Substitutions in a minibinder against a PepSY domain-containing protein

The starting design was a 90-residue helical minibinder lying across the strands of a PepSY domain-containing protein from Bacillaceae. All structures here were computed, and every statement about binding is a prediction from a modeled interface, not a measurement.

Target sequence: MNSCNHIEKDTISKRAKETAVEFMKEKENINFVPKDVEYTNAVGGGTVWVEGYDKEEPSQKYSVTVNYEDDKYTVGGVGSGDEVKTDQE

Starting design: MLRELYEEIIDLAREYERAFAPYGVRFNFERMERAKALADSPDAKREFIRIASDIYATLERAYRRHPETRDIFERAERRILALVRRVRAQ

The predicted pose of the binder on its target:
């Protein structure tokens, strides 16, 4: 039974960030800098969003979906959350 | 049977990757194909639900950033949940 939620979340955060960095470099050719981890109530649970940006182009932000269930860290998907820049493009 | 459901959720992921492409959405299809290849394994149902959860979360995040996608996201949500119900009924 899990009784150490804060310690468990710290571990999940660190490993999810590592997993996201590896995936983005290996599959997307992006040097991803993770900044925050957000937990989600997705179907079945066990998923986080790793928020960060492209080191080479910091205005380009990404959200990497990482599943951590059973200590198996896998990326499920990626999304871009940049707001539309309406001027000075 | 479960392999057929894997085919359905992979097709759904392709459809919604295209629909959300303007928002930078991309899915991990290699992971999904590996899971389908193991559709007869004891863990296949659990892995399916993980995949469904990840597709849902990825699209939900895009929706939270881009509220104009509400109708598209809500349809995806209904279809994903219907697949999960079918898997759980197996």
């Amino acid at each position: 039974m899990n009784s150490c939620n804060h310690i468990e979340k710290d571990t999940i955060s660190k490993r999810a960030k590592e997993t996201a960095v590896e995936f983005m470099k290996e599959k997307e050719n992006i040097n991803f800098v993770p900044k925050d981890v957000e937990y989600t109530n997705a179907v079945g649970g066990g998923t986080v969003w790793v928020e960060g940006y492209d080191k080479e182009e910091p205005s380009q932000k990404y959200s990497v979906t990482v599943n951590y269930e059973d200590d198996k860290y896998t990326v499920g998907g990626v999304g871009s959350g940049d707001e539309v820049k309406t001027d000075q493009e | 049977m479960l392999r057929e459901l894997y085919e359905e959720i992979i097709d759904l992921a392709r459809e919604y990757e295209r629909a959300f492409a303007p928002y930078g959405v991309r899915f991990n299809f290699e992971r999904m194909e590996r899971a389908k290849a193991l559709a007869d394994s004891p863990d296949a149902k659990r892995e399916f639900i993980r995949i469904a959860s990840d597709i849902y979360a990825t699209l939900e995040r895009a929706y939270r950033r881009h509220p104009e996608t509400r109708d598209i996201f809500e349809r995806a949500e209904r279809r994903i949940l219907a697949l999960v119900r079918r898997v759980r009924a197996q």

Binder helix 3 supplied most contacts. Its R46 and R50 paired with target E69 and D70, its middle rested near target W49, and its R61, R64 and R65 reached the acidic patch of target E38 and E51. A binder loop carrying Y23, R26 and N28 formed backbone hydrogen bonds with target S80, V78 and G76. Each mutant was made from the current lead, initially this design, and compared with it.

For D54N+A57I, the predicted verdict was destabilizing for binding. Binder N54 lost the aspartate's hydrogen bonds to target T47 and N67. I57 touched more of the target, including T40 and T65, but lost the backbone hydrogen bond to target W49, suggesting that its bulk disturbed the seating of the helix.

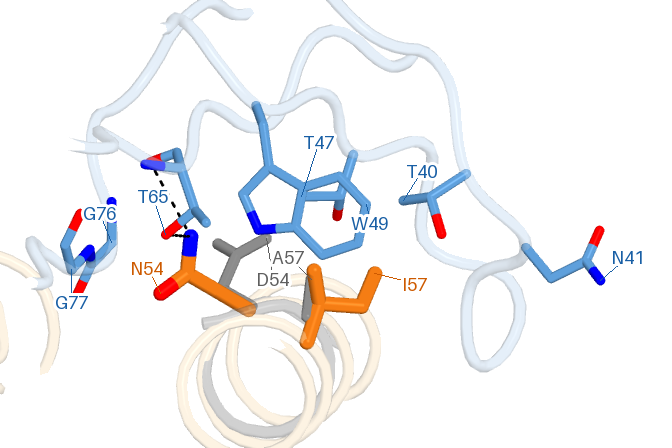
D54N+A57I near target T47, W49 and T65, with old side chains gray, new ones orange and target residues blue. In every panel, a dashed line is a polar contact in that particular model; some don't hold up in repeat predictions, and the text doesn't count them.

With R46Y+T58V, binding was expected to be comparable. Binder Y46 replaced salt bridges to target E69 and D70 with a hydrogen bond to D70. V58 could not hydrogen-bond to target T65 but still rested against it and G77, so threonine's shape may have mattered more than its hydroxyl.

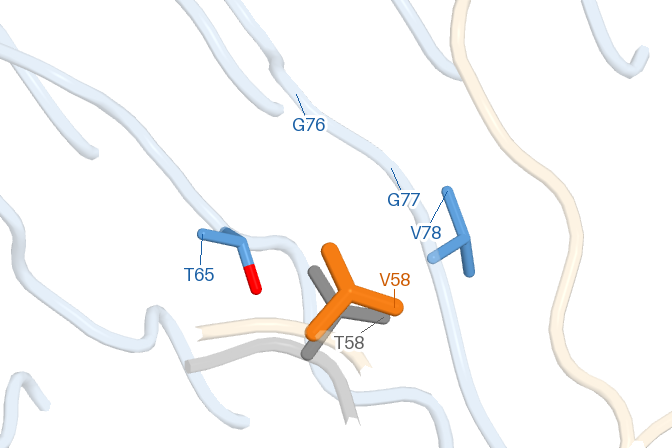
T58V beside target T65 and G77.

S53D+R65Q rendered the binder less sticky in the model. Binder S53 had hydrogen-bonded to target T47 and the V43 backbone, whereas aspartate, lacking a donor hydroxyl, only leaned on target A42. Q65 gave up the salt bridge to target E51.

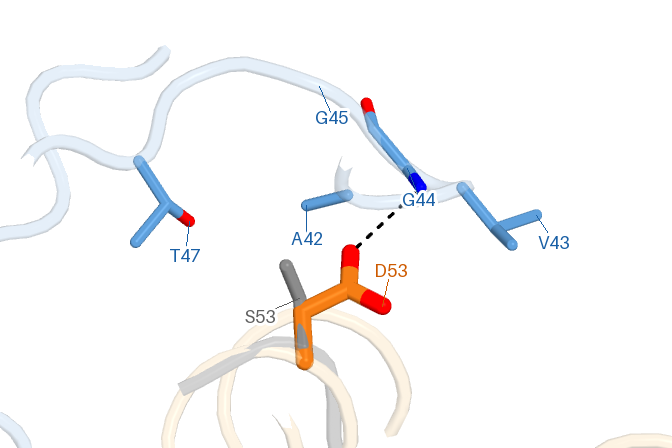
S53D beside target A42, V43 and T47.

The Y23E+R64N mutant was predicted to bind about as tightly as the current lead. Binder position 23 held target S80 through its backbone, which glutamate preserved. N64 lost the salt bridge to target E38 and most contact with W49, suggesting that this arginine was dispensable.

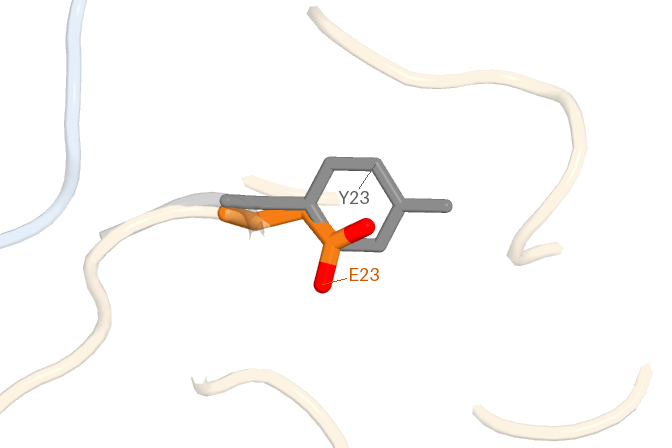
Y23E, with no target residue close enough to be drawn.

The V25I+R61L mutant bound worse in the prediction. Binder position 25 only grazed the target with either side chain. L61 still lay against target W49 but could not form salt bridges with E38 and E51, making the lost charge the likelier cause.

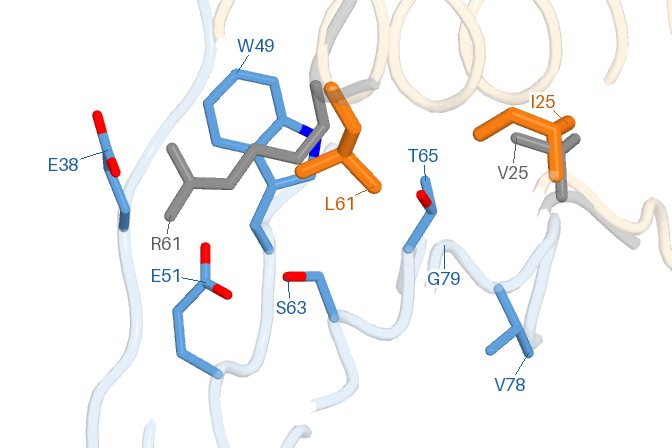
R61L and V25I with target E38, W49, E51 and V78.

T58R+R61A was computed to be strongly destabilizing for binding. Binder R58 kept a hydrogen bond to target T65 and added bonds to S63, while A61 retained only contact with target W49. The new bonds apparently could not offset losing the salt bridges from position 61, although the bulky R58 may also have carried a cost.

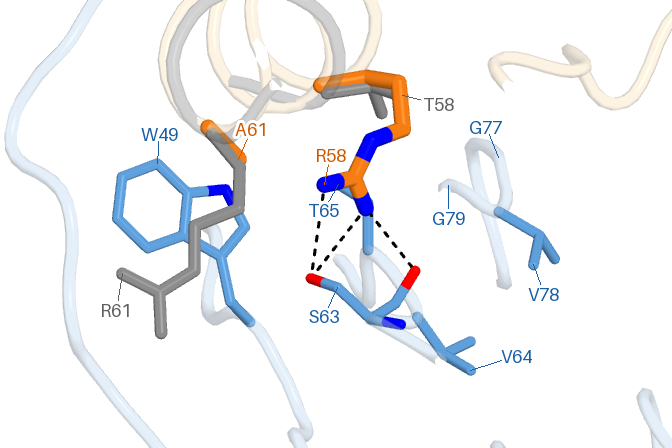
T58R+R61A near target W49, S63 and T65.

With N28F+R61H, predicted binding stayed comparable. Binder F28 lost the hydrogen bonds to the target strand but lay against target F23, V75 and V78. H61 exchanged its salt bridges for hydrogen bonds to target E51 and S63 while still touching W49. The new contacts may have balanced those lost.

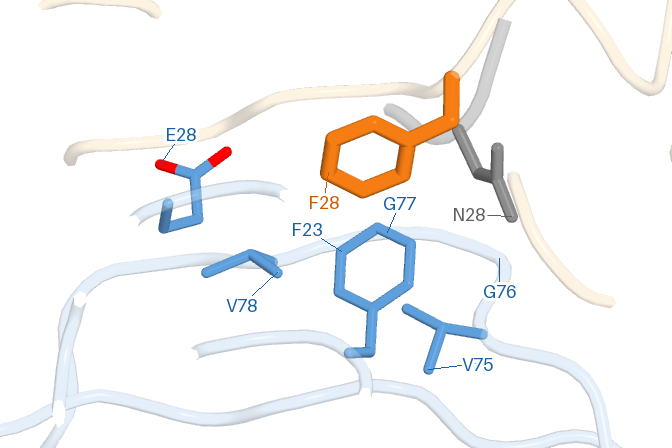
N28F beside target F23, V75 and V78.

V25K+A57D made the modeled binder far less sticky. It could not be placed reliably, so its new contacts were unknown. Binder V25 had been peripheral, but A57 had sat directly against target W49, where burying a carboxylate would probably be costly.

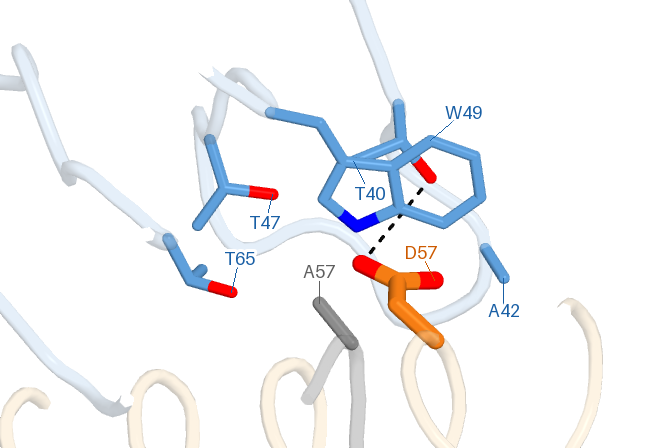
A57D near target T47, W49 and T65.

The R50N+L81E mutant was expected to bind less tightly than the current lead. Binder N50 still touched target N67 and E69 but lost the salt bridges to E69 and D70. E81 abandoned leucine's hydrophobic contact with target V43. Either loss could have contributed.

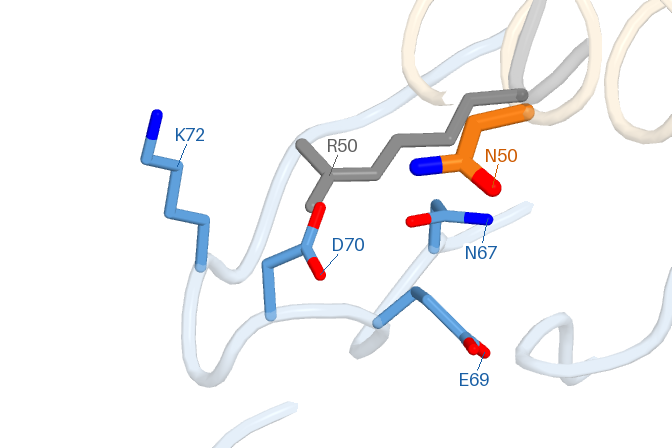
R50N near target N67, E69 and D70.

For R46E+T58A, the predicted verdict was strongly destabilizing for binding, and no dependable placement emerged. Binder E46 plausibly repelled target E69 and D70, the arginine's former partners. A58 also lacked the hydroxyl and bulk that had met target T65 and G77.

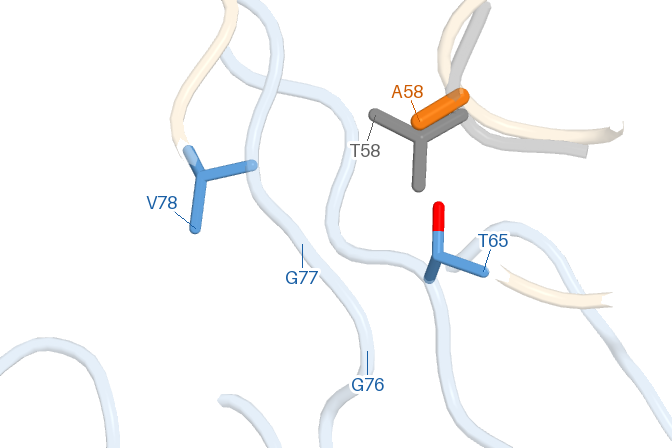
T58A near target T65 and G77.

With E30D+R64L, binding was expected to be much the same. Binder D30, shorter but still acidic, kept the salt bridge to target K27. L64 stayed against target W49 without pairing with E38, again suggesting that charge at position 64 was optional.

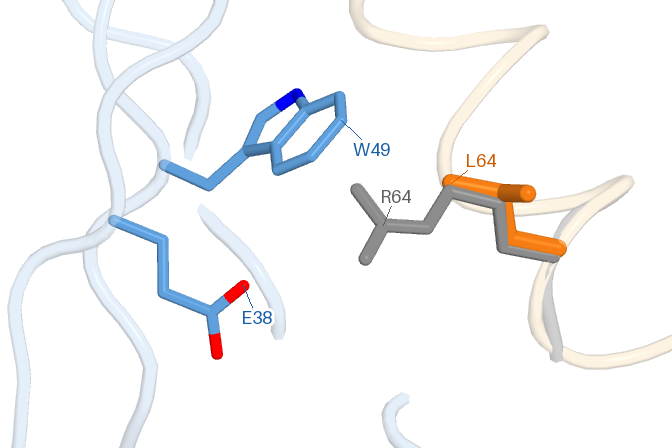
R64L beside target E38 and W49.

R65N+L81V left the binder no more or less sticky in the model. Binder N65 lost the salt bridge to target E51, and the shorter V81 no longer held target V43. Neither contact appeared essential.

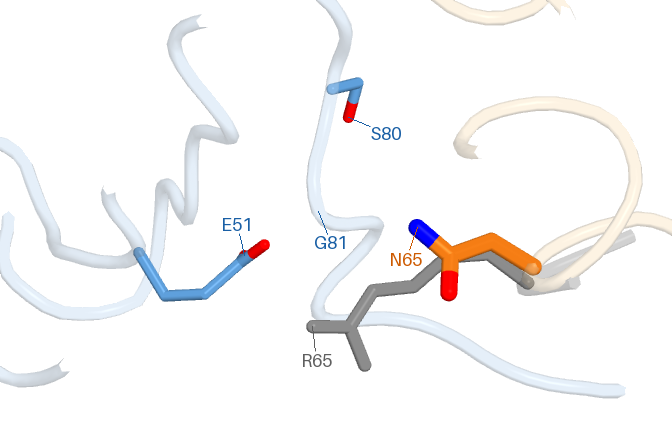
R65N near target E51, S80 and G81.

The N28D+R61Q mutant was predicted to bind far less tightly than the current lead. Binder D28 lost its hydrogen bonds to target V75 and G76 without gaining the broad contact phenylalanine had made. Q61 hydrogen-bonded to target E51 but formed no salt bridges. Both the loop and the helix seemed to have lost an anchor.

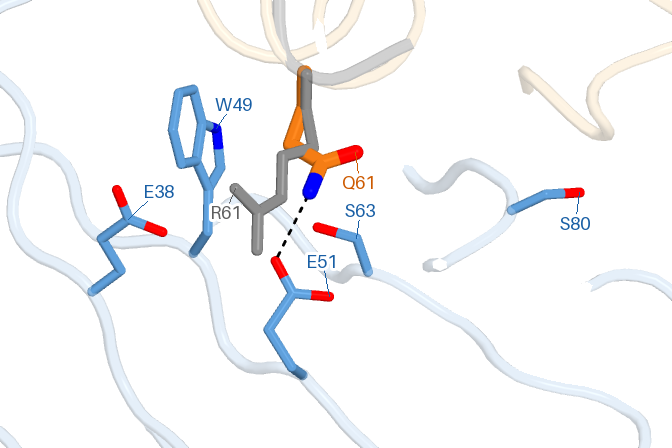
R61Q near target E38, W49 and E51.

The R26E+A57K mutant bound worse in the prediction. Binder E26 kept its backbone bond to target V78, but faced target E28 with a like charge where there had been a salt bridge. K57 reached target T40 and T47, while binder S53 lost its bond to that threonine. Repulsion and crowding were both plausible.

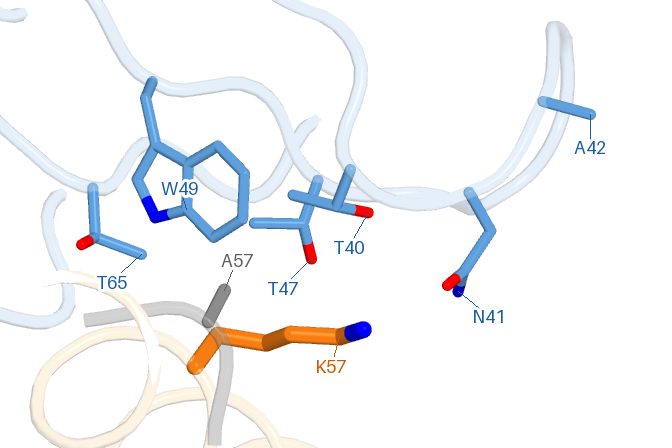
A57K near target T40, T47 and W49.

R61K+R65L was computed to be stabilizing for binding, and this mutant became the current lead. Binder K61 kept the salt bridges to target E38 and E51, added one to D82, and lay against W49 and S63. L65 traded its salt bridge for contact with target S80, G81 and D82. Lysine may have served the acidic patch well enough to free position 65 for packing, though neither substitution was tested alone.

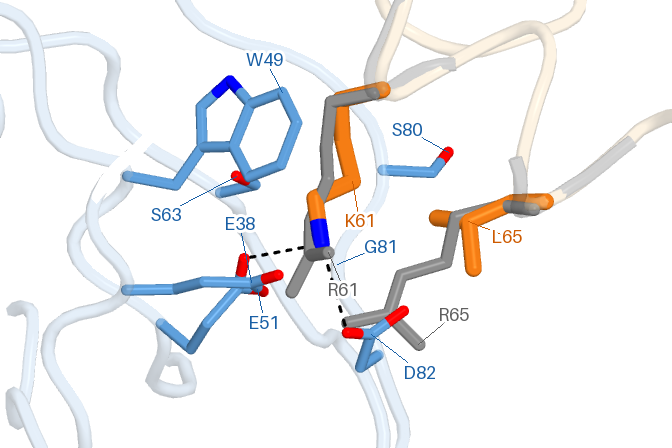
R61K+R65L with target E38, W49, E51 and D82.

With R26V+R50H added to this lead, predicted binding was comparable. Binder V26 lost the salt bridge to target E28 but kept the backbone bond to V78. H50 touched target N67 and E69 much as R50 had, that arginine having no salt bridges in this lead. A new pairing of binder E47 with target K72 may have offered compensation.

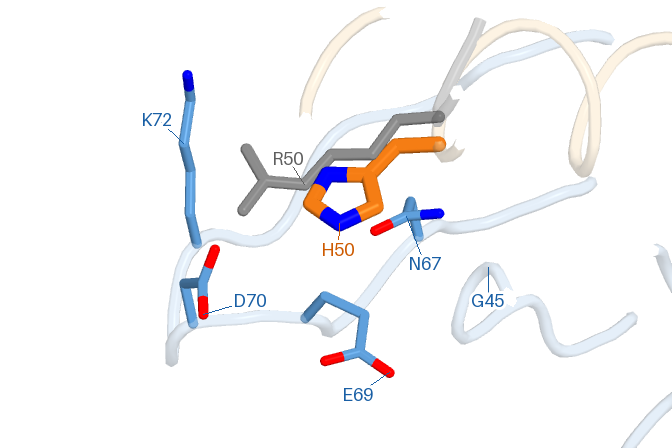
R50H near target N67, E69 and K72.

R31Q+K61G rendered the modeled binder far less sticky. Binder Q31 still met target T74, now through a hydrogen bond. G61 lost all of lysine's salt bridges and scarcely reached target W49, which probably mattered more. Glycine also tends to weaken helices.

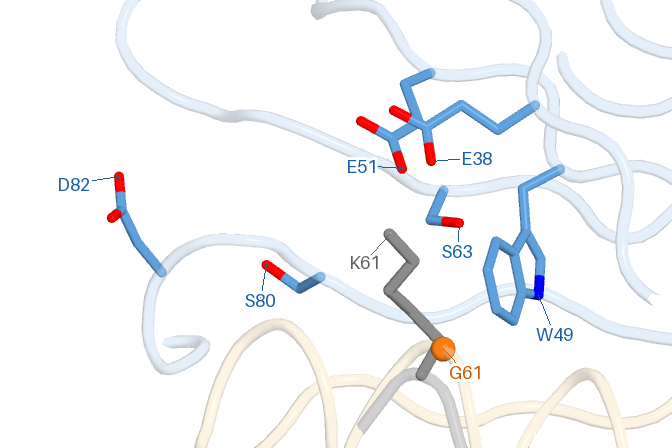
K61G near target E38, W49, E51 and D82.

The K61A+R64N mutant was expected to bind far less tightly than the current lead. Together the substitutions removed the salt bridges to target E38, E51 and D82 and reduced contact with W49. Because R64N had been tolerated in an earlier pair, losing binder K61 was the likelier cause, even with a helix-friendly replacement.

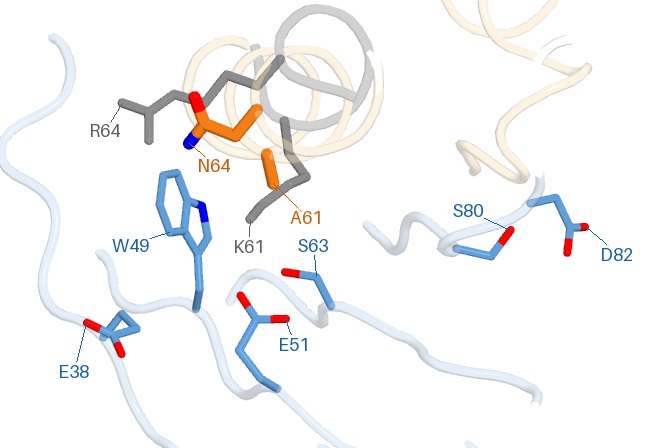
K61A+R64N near target E38, W49 and E51.

The D54A+E60L mutant bound better in the prediction and became the current lead. Binder A54 gave up hydrogen bonds to target T47 and N67 but stayed against G76, and L60 touched target W49 as glutamate had. Elsewhere, binder R31 gained a hydrogen bond to target N67, and binder D43 paired with target K72. Alanine may have avoided the cost of burying a charge, and leucine may have better suited the tryptophan ring, but their effects were not separated.

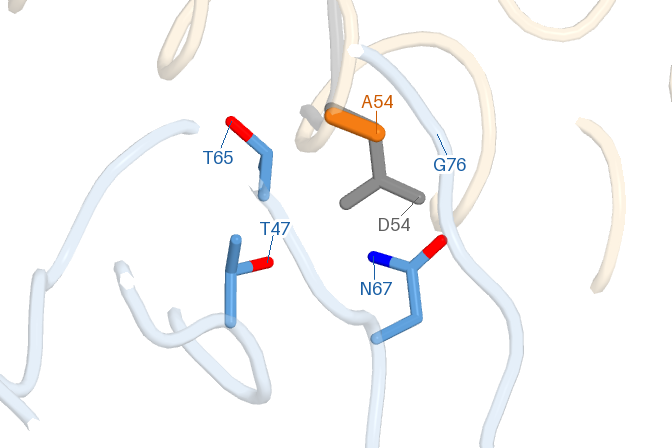
D54A near target T47, N67 and G76.

The best design overall carried D54A+E60L+R61K+R65L. It was predicted to bind far better than the start, with a confidently modeled interface.

Final design: MLRELYEEIIDLAREYERAFAPYGVRFNFERMERAKALADSPDAKREFIRIASAIYATLLKAYRLHPETRDIFERAERRILALVRRVRAQ

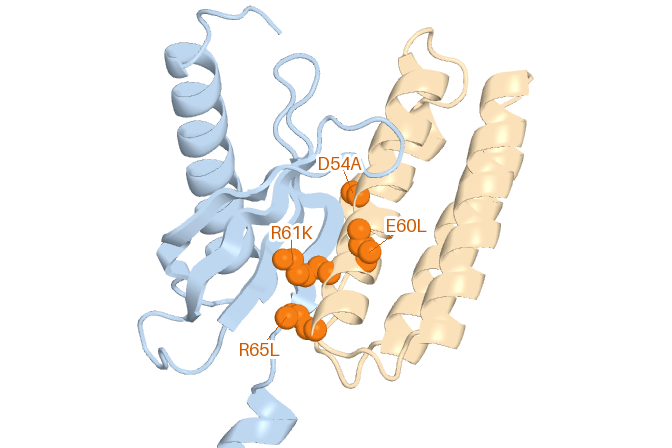
The final complex, with the target pale blue, the binder pale orange and side chains that differ from the start as orange spheres.

The predictions favored, above all, a long positive side chain at binder position 61, lying on target W49 and reaching E38 and E51. Lysine featured in the best design and histidine was tolerated, while every mutant with leucine, glutamine, alanine or glycine there fared worse. Where helix 3 pressed on the strands, the favored binder residues were small: serine at 53, alanine at 54 and 57, and threonine or valine at 58. Leucine suited binder positions 60 and 65, and position 64 was permissive. The binder loop held the target strand mainly through its backbone, with asparagine or phenylalanine accepted at 28.

Since substitutions came in pairs, these preferences remain inferences. With that caution, the predictions favored keeping bulk and charge out of binder position 57, avoiding large size changes at 58 and aspartate at 28 or 53, and not placing acids at 26 or 46, opposite target E28, E69 and D70.